# Minibinder variants against a HigA family antidote protein

Target, a HigA family addiction module antidote protein from Sphingomonadales: MSKSSTITDRSDWLHIPHAGELLVSEFMEPLQLDTSALAKSIEVDQARLQALIDGSKRVDGELDLRLTRYFRLSEGFFLRLQASAELRTAKRALNGELDRIQPRAA

Starting design, an 82-residue minibinder: QTMEEKEEAIRKAVREALVLFNEAKTVEQVEAIFKGIEAVFLDTVRFFQDNGNMKLKRKAQTPFDWAIISDAEAKKQKLRNQ

Predicted starting complex, target first:
């Protein structure tokens, strides 16, 4: 079976990283922070931080504020990444089903 | 200059830009920071494309797609609302 270059055949497009994956790949790894060290620095249970990293729990407001404070990022940075990842994931899974919904007339 | 060194450089630049977005006081400062990192990102993407490395190209797009655009727009929106 040959690969298609159509928009609907985007299987070669990147995995959509969740906020925990980006925390690891863009902040923790480059700064040589392991989960234990980061959890201690931001005063959270290591298990809670690990759950974000694994994707089993979502980032919430408290964790975003602790992480953005520590890394000197704008408040809400990880919440915004989470929202973007969820929308992109949902849009891919819906696979054009939204086209059946007629936008409400302005 | 190795592909690994290029990837590390863009990741560092992205982290630095995100801190600068947080520290910015005006929409104009945010836009200047964005233009600067956008130029670095586009140069990096061209480098990976010219060397045929689509895996590294996709990795470079992740920082740009998820972090820079989202954070710049959120900061500008916050500054407009103050």
């Amino acid at each position: 079976m040959s690969k298609s270059s159509t928009i609907t055949d985007r299987s070669d497009w990147l995995h959509i990283p969740h906020a925990g994956e980006l925390l690891v790949s863009e902040f923790m790894e480059p700064l040589q922070l392991d989960t234990s060290a980061l959890a201690k620095s931001i005063e959270v249970d290591q298990a809670r931080l690990q759950a974000l990293i694994d994707g089993s729990k979502r980032v919430d407001g408290e964790l975003d504020l602790r992480l953005t404070r520590y890394f000197r990022l704008s408040e809400g940075f990880f919440l915004r990444l989470q929202a973007s990842a969820e929308l992109r994931t949902a849009k891919r899974a819906l696979n054009g089903e939204l086209d059946r919904i007629q936008p409400r007339a302005a | 200059q190795t592909m690994e060194e290029k990837e590390e450089a863009i990741r560092k630049a992205v982290r630095e830009a995100l801190v600068l977005f947080n520290e910015a006081k005006t929409v104009e400062q945010v836009e200047a920071i964005f233009k600067g990192i956008e130029a670095v990102f586009l140069d990096t993407v061209r480098f990976f494309q010219d060397n045929g490395n689509m895996k590294l190209k996709r990795k470079a797009q992740t920082p740009f797609d998820w972090a820079i655009i989202s954070d710049a727009e959120a900061k500008k929106q916050k500054l407009r609302n103050q």

## The site

The target presents a hydrophobic surface that includes L22, F27, L73, F77 and L81, along with the charged residues E26, R72, R80 and R88. On binder helix 1, R11 forms a salt bridge with target E26, R15 lies against target F27 and P30, and L18, V19, N22 and E23 meet the target's R72 to S74 loop. On binder helix 3, W66 sits between target P17 and the helix carrying S84 and R88. Binder A67 and D71 rest on target F77, and D71 also pairs with target R80.

All structures and binding effects described here come from computation, not from measurement. Each variant is built on and compared with the working design, meaning the best design so far.

## Helix 3 near target R80 and S84

With the S70->D replacement, binding is expected to stay about level with the starting design. Binder S70 only grazes target R80, and the aspartate makes similarly marginal contact with target R80 and S84. Elsewhere, binder R15, P63 and F64 gain contacts while W66 loses some. The added charge forms no salt bridge, which may be why it brings no clear benefit. The working design keeps serine.

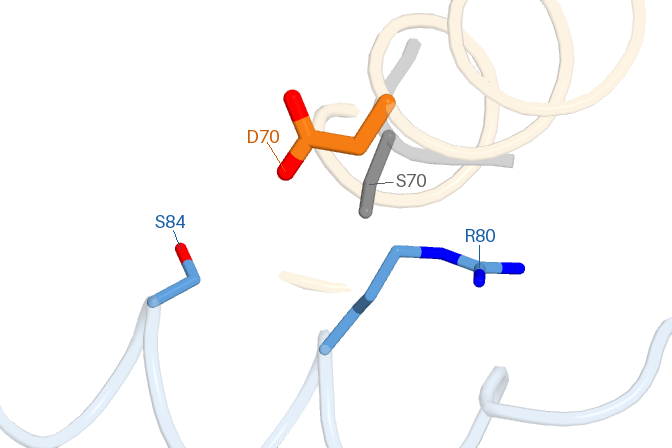
Binder S70->D beside target R80 and S84, with the old side chain in gray, the new one in orange and target residues in blue. The close-ups each come from a single predicted structure, whose polar contacts are dashed; some don't hold up in repeat predictions, and the text doesn't count them.

## Around target S74 and F77

Scoring F21->N suggests much poorer binding to the target. Binder F21 only brushes target S74, yet the asparagine variant cannot be placed reliably on the target. So slight a contact does not explain the loss, though the ring may support the binder's own fold. F21 stays.

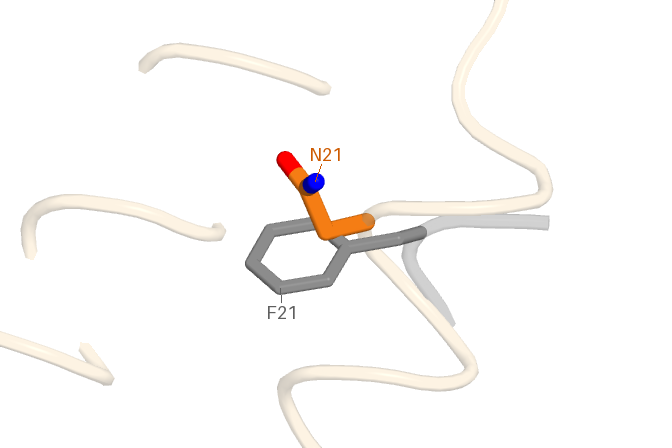
Binder F21->N, with the old binder laid onto the new pose.

D71->F in the binder is expected to lower affinity sharply. The aspartate lies against target F77 and forms a salt bridge with target R80, whereas phenylalanine yields no dependable model of the complex. A ring might seem a good partner for F77, but it adds bulk and removes the charge that complements R80. The replacement is dropped.

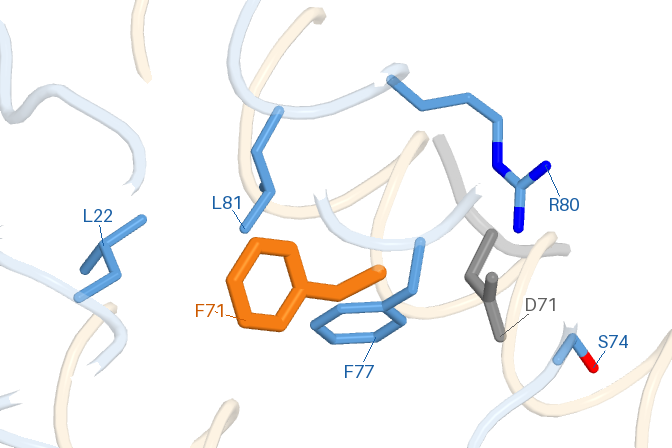
Binder D71->F among target L22, S74, F77, R80 and L81.

## The pocket between target P17 and A85

Once the W66->M variant is considered, binding is expected to increase greatly relative to the working design. Binder W66 contacts target I16, P17, L22, L81, S84, A85 and R88, and methionine keeps all of these except I16 and L81. The gain therefore does not seem to come from reaching more of the target. A slimmer, flexible hydrophobic chain may simply fit here better than a rigid indole. M66 enters the working design.

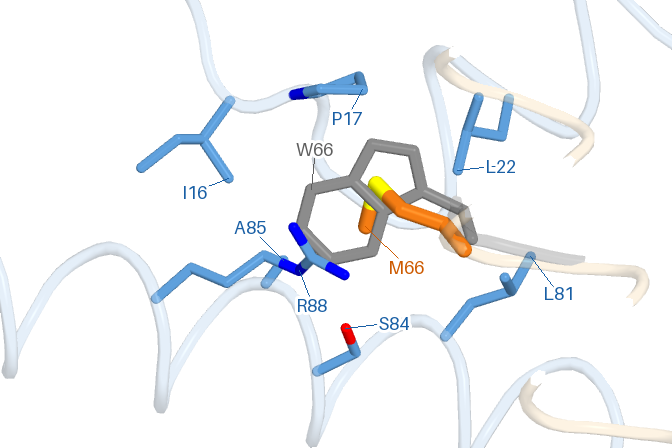
Binder W66->M with target I16, P17, L22, L81, S84, A85 and R88.

## Helix 1 against target E26 and R72

Scoring R11->K suggests much weaker binding. Both side chains hydrogen bond to the backbone of target S25, but lysine only touches target E26 where arginine forms a salt bridge. The binder also shifts: its T62 leaves target P17 and its M66 leaves target P17 and S84, while its P63 and F64 find new contacts. Positive charge alone appears insufficient, and arginine's reach and broad guanidinium group may hold the alignment. R11 is retained.

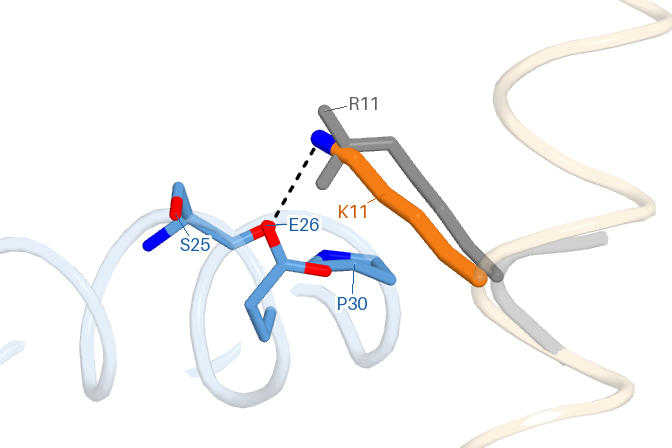
Binder R11->K near target S25, E26 and P30.

V19->Q in the binder is expected to lower affinity for the target. Valine rests against target R72. Glutamine keeps that contact and adds a hydrogen bond to the backbone of target F71, but the bond may not repay the cost of ordering and desolvating a longer polar chain. The working design keeps V19.

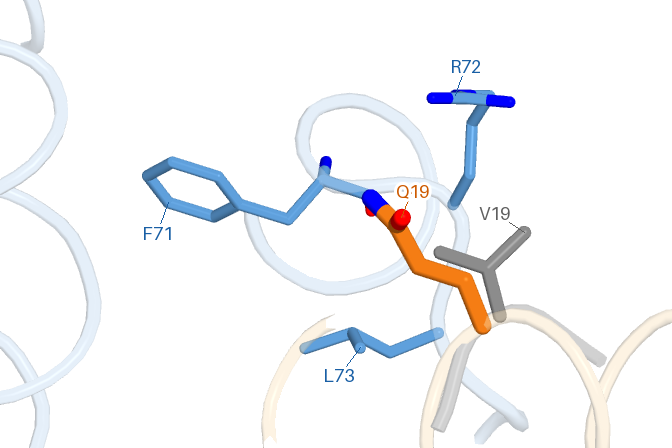
Binder V19->Q beside target F71, R72 and L73.

## Helix 3 over target F77 and R80

With D71->E, binding is expected to fall far below that of the working design. Glutamate retains the charge and the contact with target F77, but it loses the salt bridge to target R80, instead touching target L73 and hydrogen bonding to S74. The binder shifts, and despite some new contacts, its R15, L18 and N22 come away from target F27, F77 and L73, respectively. One extra methylene seems enough to misplace the carboxylate, and the variant is set aside.

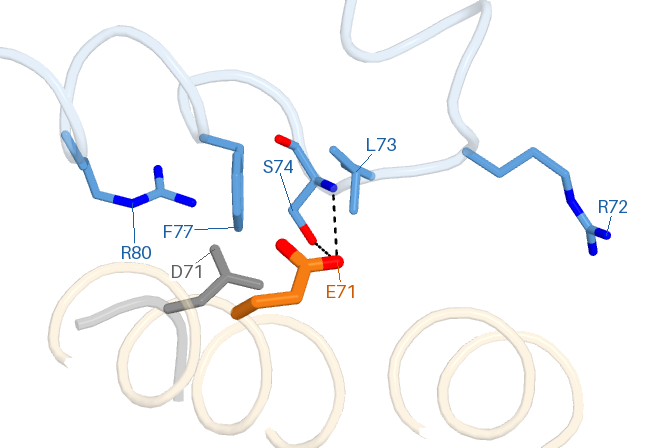
Binder D71->E with target R72, L73, S74, F77 and R80.

Scoring A67->S suggests far poorer binding. Binder A67 sits against the ring of target F77, and with serine no convincing bound arrangement emerges. A plausible reason is that the hydroxyl enters a close nonpolar contact without a hydrogen-bonding partner. Alanine stays.

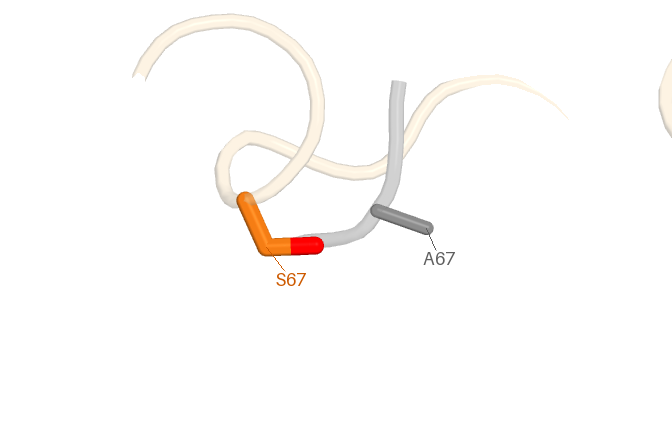
Binder A67->S, with the earlier binder superimposed on the new pose.

D71->L in the binder is expected to reduce affinity greatly. Leucine branches as aspartate does and could in principle cover target F77, but it cannot form the salt bridge with target R80. The variant's position on the target is uncertain, suggesting that similar shape does not substitute for the polar interaction. It is not carried forward.

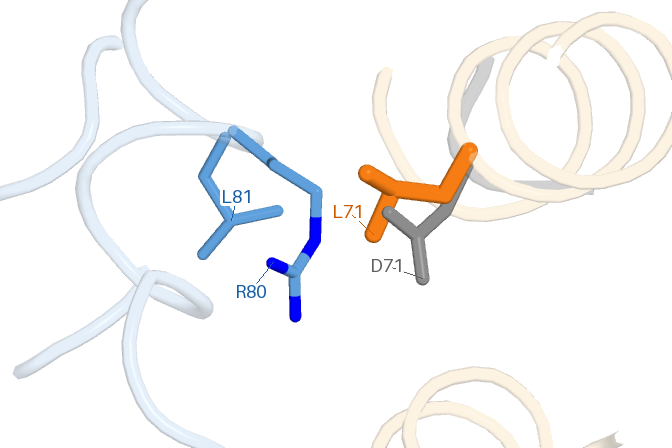
Binder D71->L near target R80 and L81, with the old binder laid onto the new pose.

For the D71->R variant, binding is expected to decrease steeply relative to the working design. The acid that pairs with target R80 becomes a long, positively charged side chain, and no reliable complex is predicted. Repulsion from R80 and crowding near target F77 are both reasonable explanations. D71 remains.

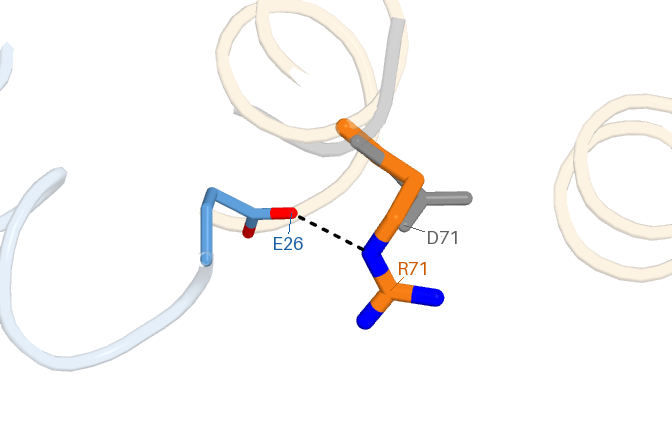
Binder D71->R and target E26, with the old binder overlaid on the new pose.

## Helix 1 and the surface around target E26 and F27

Scoring R15->E suggests a large loss of binding. In the working design, R15 lies along target F27 and P30 and hydrogen bonds to the backbone of target E26. The glutamate variant has no well-defined placement. Its shorter side chain cannot donate that bond and would bring negative charge near E26, either of which could contribute. R15 is kept.

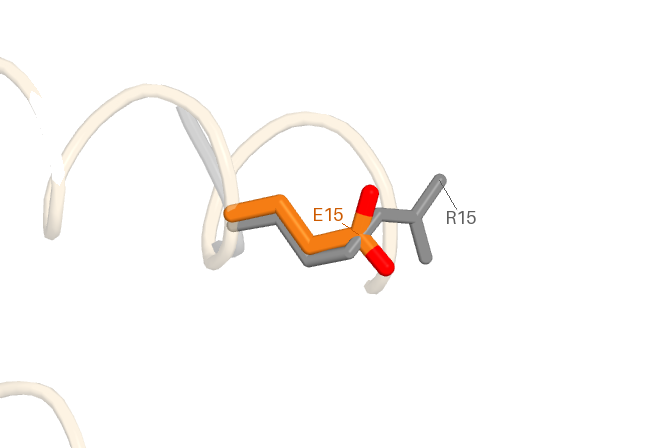
Binder R15->E, with the earlier binder overlaid on the new pose.

L18->Y in the binder is expected to lower affinity substantially. Leucine makes a nonpolar contact with target F77, while tyrosine leaves the binding mode unresolved. The space probably suits a compact aliphatic group better than a longer ring with a polar tip. The working design retains L18.

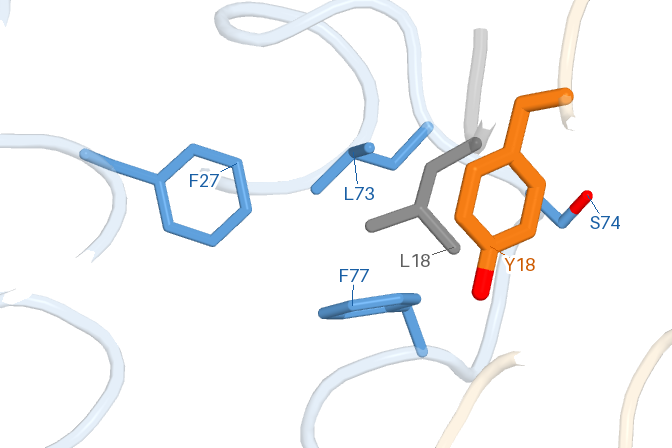
Binder L18->Y among target F27, L73, S74 and F77.

Once E8->Q is introduced, binding is expected to increase relative to the working design. Neither glutamate nor glutamine at binder position 8 touches the target consistently, so the contacts do not explain the gain. Removing a negative charge from the helix that faces target E26 may help at a distance. Q8 is carried forward alongside M66.

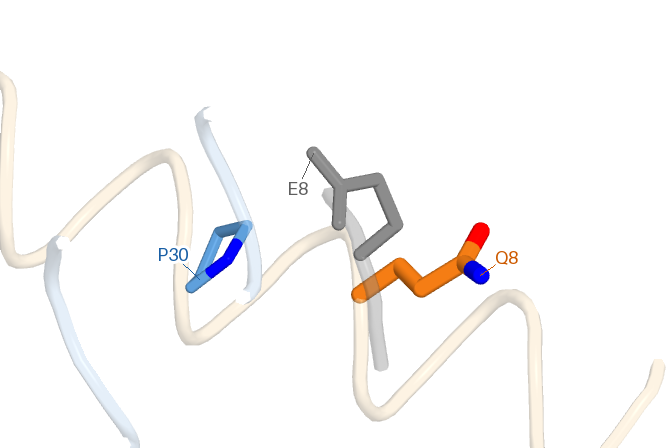
Binder E8->Q shown with target P30.

Scoring R11->K, now on the design containing Q8, suggests much poorer binding. Lysine hydrogen bonds to the backbone of target S25 and touches E26, but arginine's salt bridge is again lost. The binder moves, so that its P63 meets target P17 while its T62 and M66 lose that contact. The same response in both backgrounds supports a role for arginine in positioning the binder, and R11 stays.

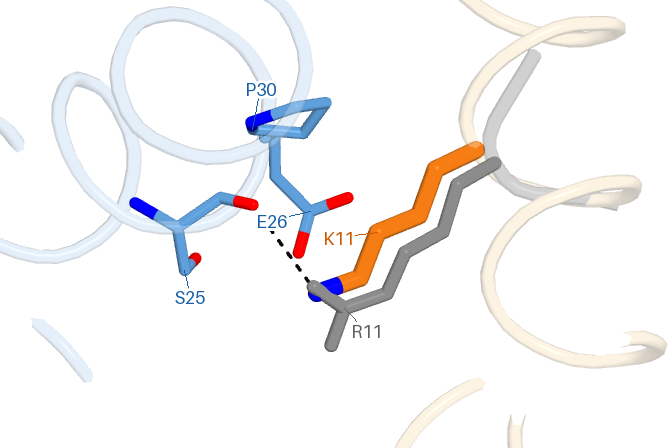
Binder R11->K in the Q8 background, with target S25, E26 and P30.

## Helix 3 along target F77 to R88

D71->H in the binder is expected to weaken affinity severely. Histidine still lies against target F77 and hydrogen bonds to target S74 and R80, but the salt bridge is gone. The pose changes, and binder R15 loses its hydrogen bond to the backbone of target E26. The new bonds apparently do not make up for the charge pair and the original fit, so aspartate is kept.

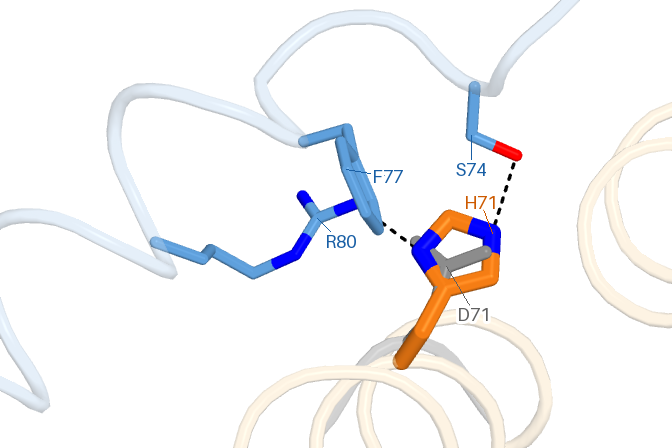
Binder D71->H beside target S74, F77 and R80.

With D65->S, binding is expected to drop far below that of the working design. Binder D65 makes only glancing contact with target R88, yet the serine variant has no trustworthy docked position. Direct contacts do not account for this. Longer-range attraction to R88 or support for the local helix structure might be involved. D65 stays.

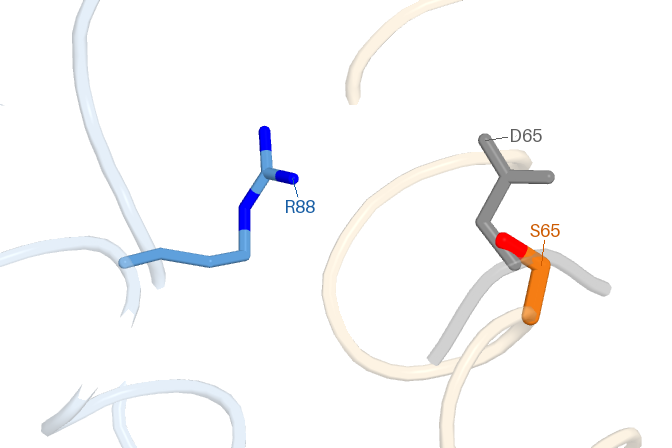
Binder D65->S near target R88.

Scoring D71->N suggests poorer binding to the target. Asparagine is close to aspartate in size and preserves the contact with target F77, but the salt bridge to target R80 becomes a hydrogen bond. The predicted loss is milder than for the other replacements at this position, which implies that geometry and charge both matter. The working design keeps D71.

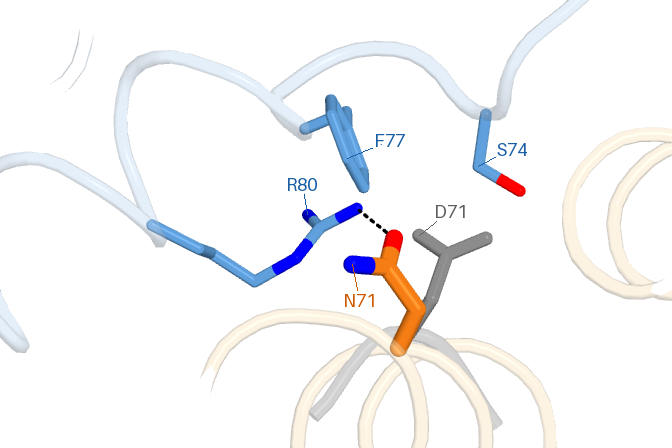
Binder D71->N with target S74, F77 and R80.

## Helix 3 facing target L22 and E26

M66->D in the binder is expected to lower affinity by a wide margin. Methionine nestles among target P17, L22, S84, A85 and R88, whereas aspartate gives no credible bound structure. Although R88 offers a positive charge, a short carboxylate probably fills this partly hydrophobic pocket poorly and is costly to bury. M66 is retained.

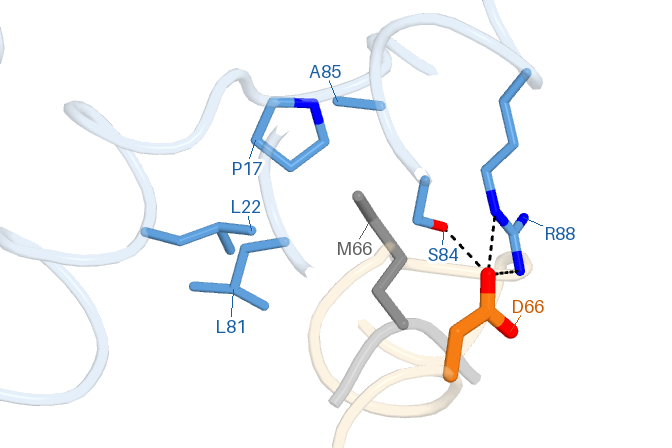
Binder M66->D among target P17, L22, L81, S84, A85 and R88.

Once the P63->V variant is considered, binding is expected to increase relative to the working design. Proline and valine both lie against target E26, so no new partner explains the improvement. Valine may fit that surface better, or it may relax the binder backbone by removing proline's ring constraint. V63 joins the working design.

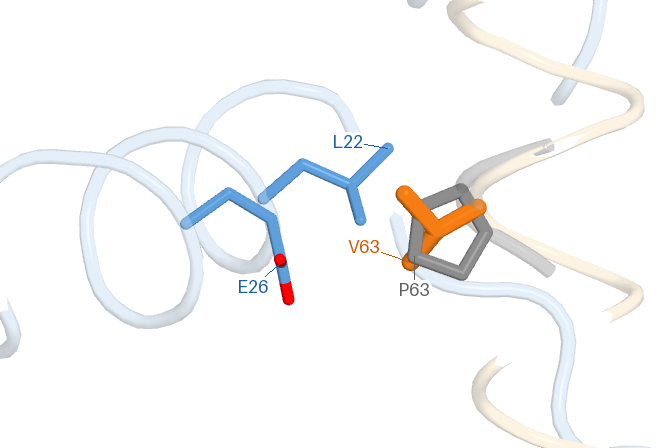
Binder P63->V beside target L22 and E26.

## The whole interface

The best design overall carries E8->Q + P63->V + W66->M and is predicted to bind far better than the starting design, with a confidently modelled interface.

Its sequence: QTMEEKEQAIRKAVREALVLFNEAKTVEQVEAIFKGIEAVFLDTVRFFQDNGNMKLKRKAQTVFDMAIISDAEAKKQKLRNQ

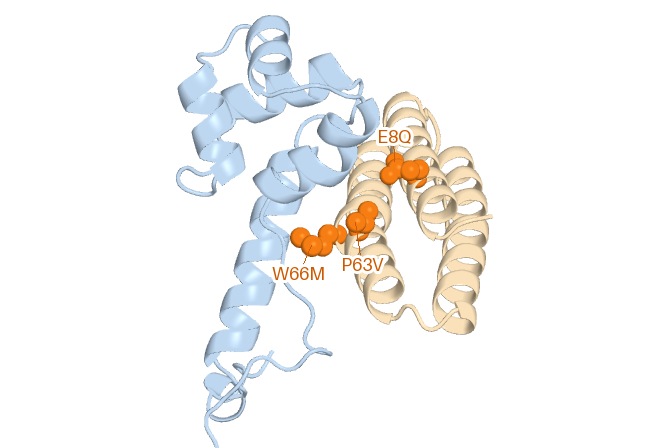
The final complex, with the target in pale blue, the binder in pale orange and side chains that differ from the start as orange spheres.

On binder helix 1, the predictions favor arginine at position 11 to pair with target E26, and arginine at 15 to bond to the E26 backbone and cover target F27, P30 and L31. They prefer compact hydrophobic residues at 18 and 19, with leucine against target F77 and valine against target R72. Binder N22 hydrogen bonds to the R72 backbone, although no variant tests it. Neutral glutamine is preferred to glutamate at binder position 8.

On binder helix 3, the predictions favor valine at 63, a flexible hydrophobic methionine at 66 and a small nonpolar alanine at 67. At 71 they favor aspartate over every alternative tried, apparently because a short acid can both rest on target F77 and pair with target R80.

The predictions argue against acids at binder positions 15 and 66, a hydroxyl at 67, tyrosine at 18 and glutamine at 19. They also disfavor the charge-preserving replacements R11->K and D71->E, each of which loses a salt bridge and shifts the binder. Finally, they favor keeping binder F21 and D65, even though both make very little contact with the target.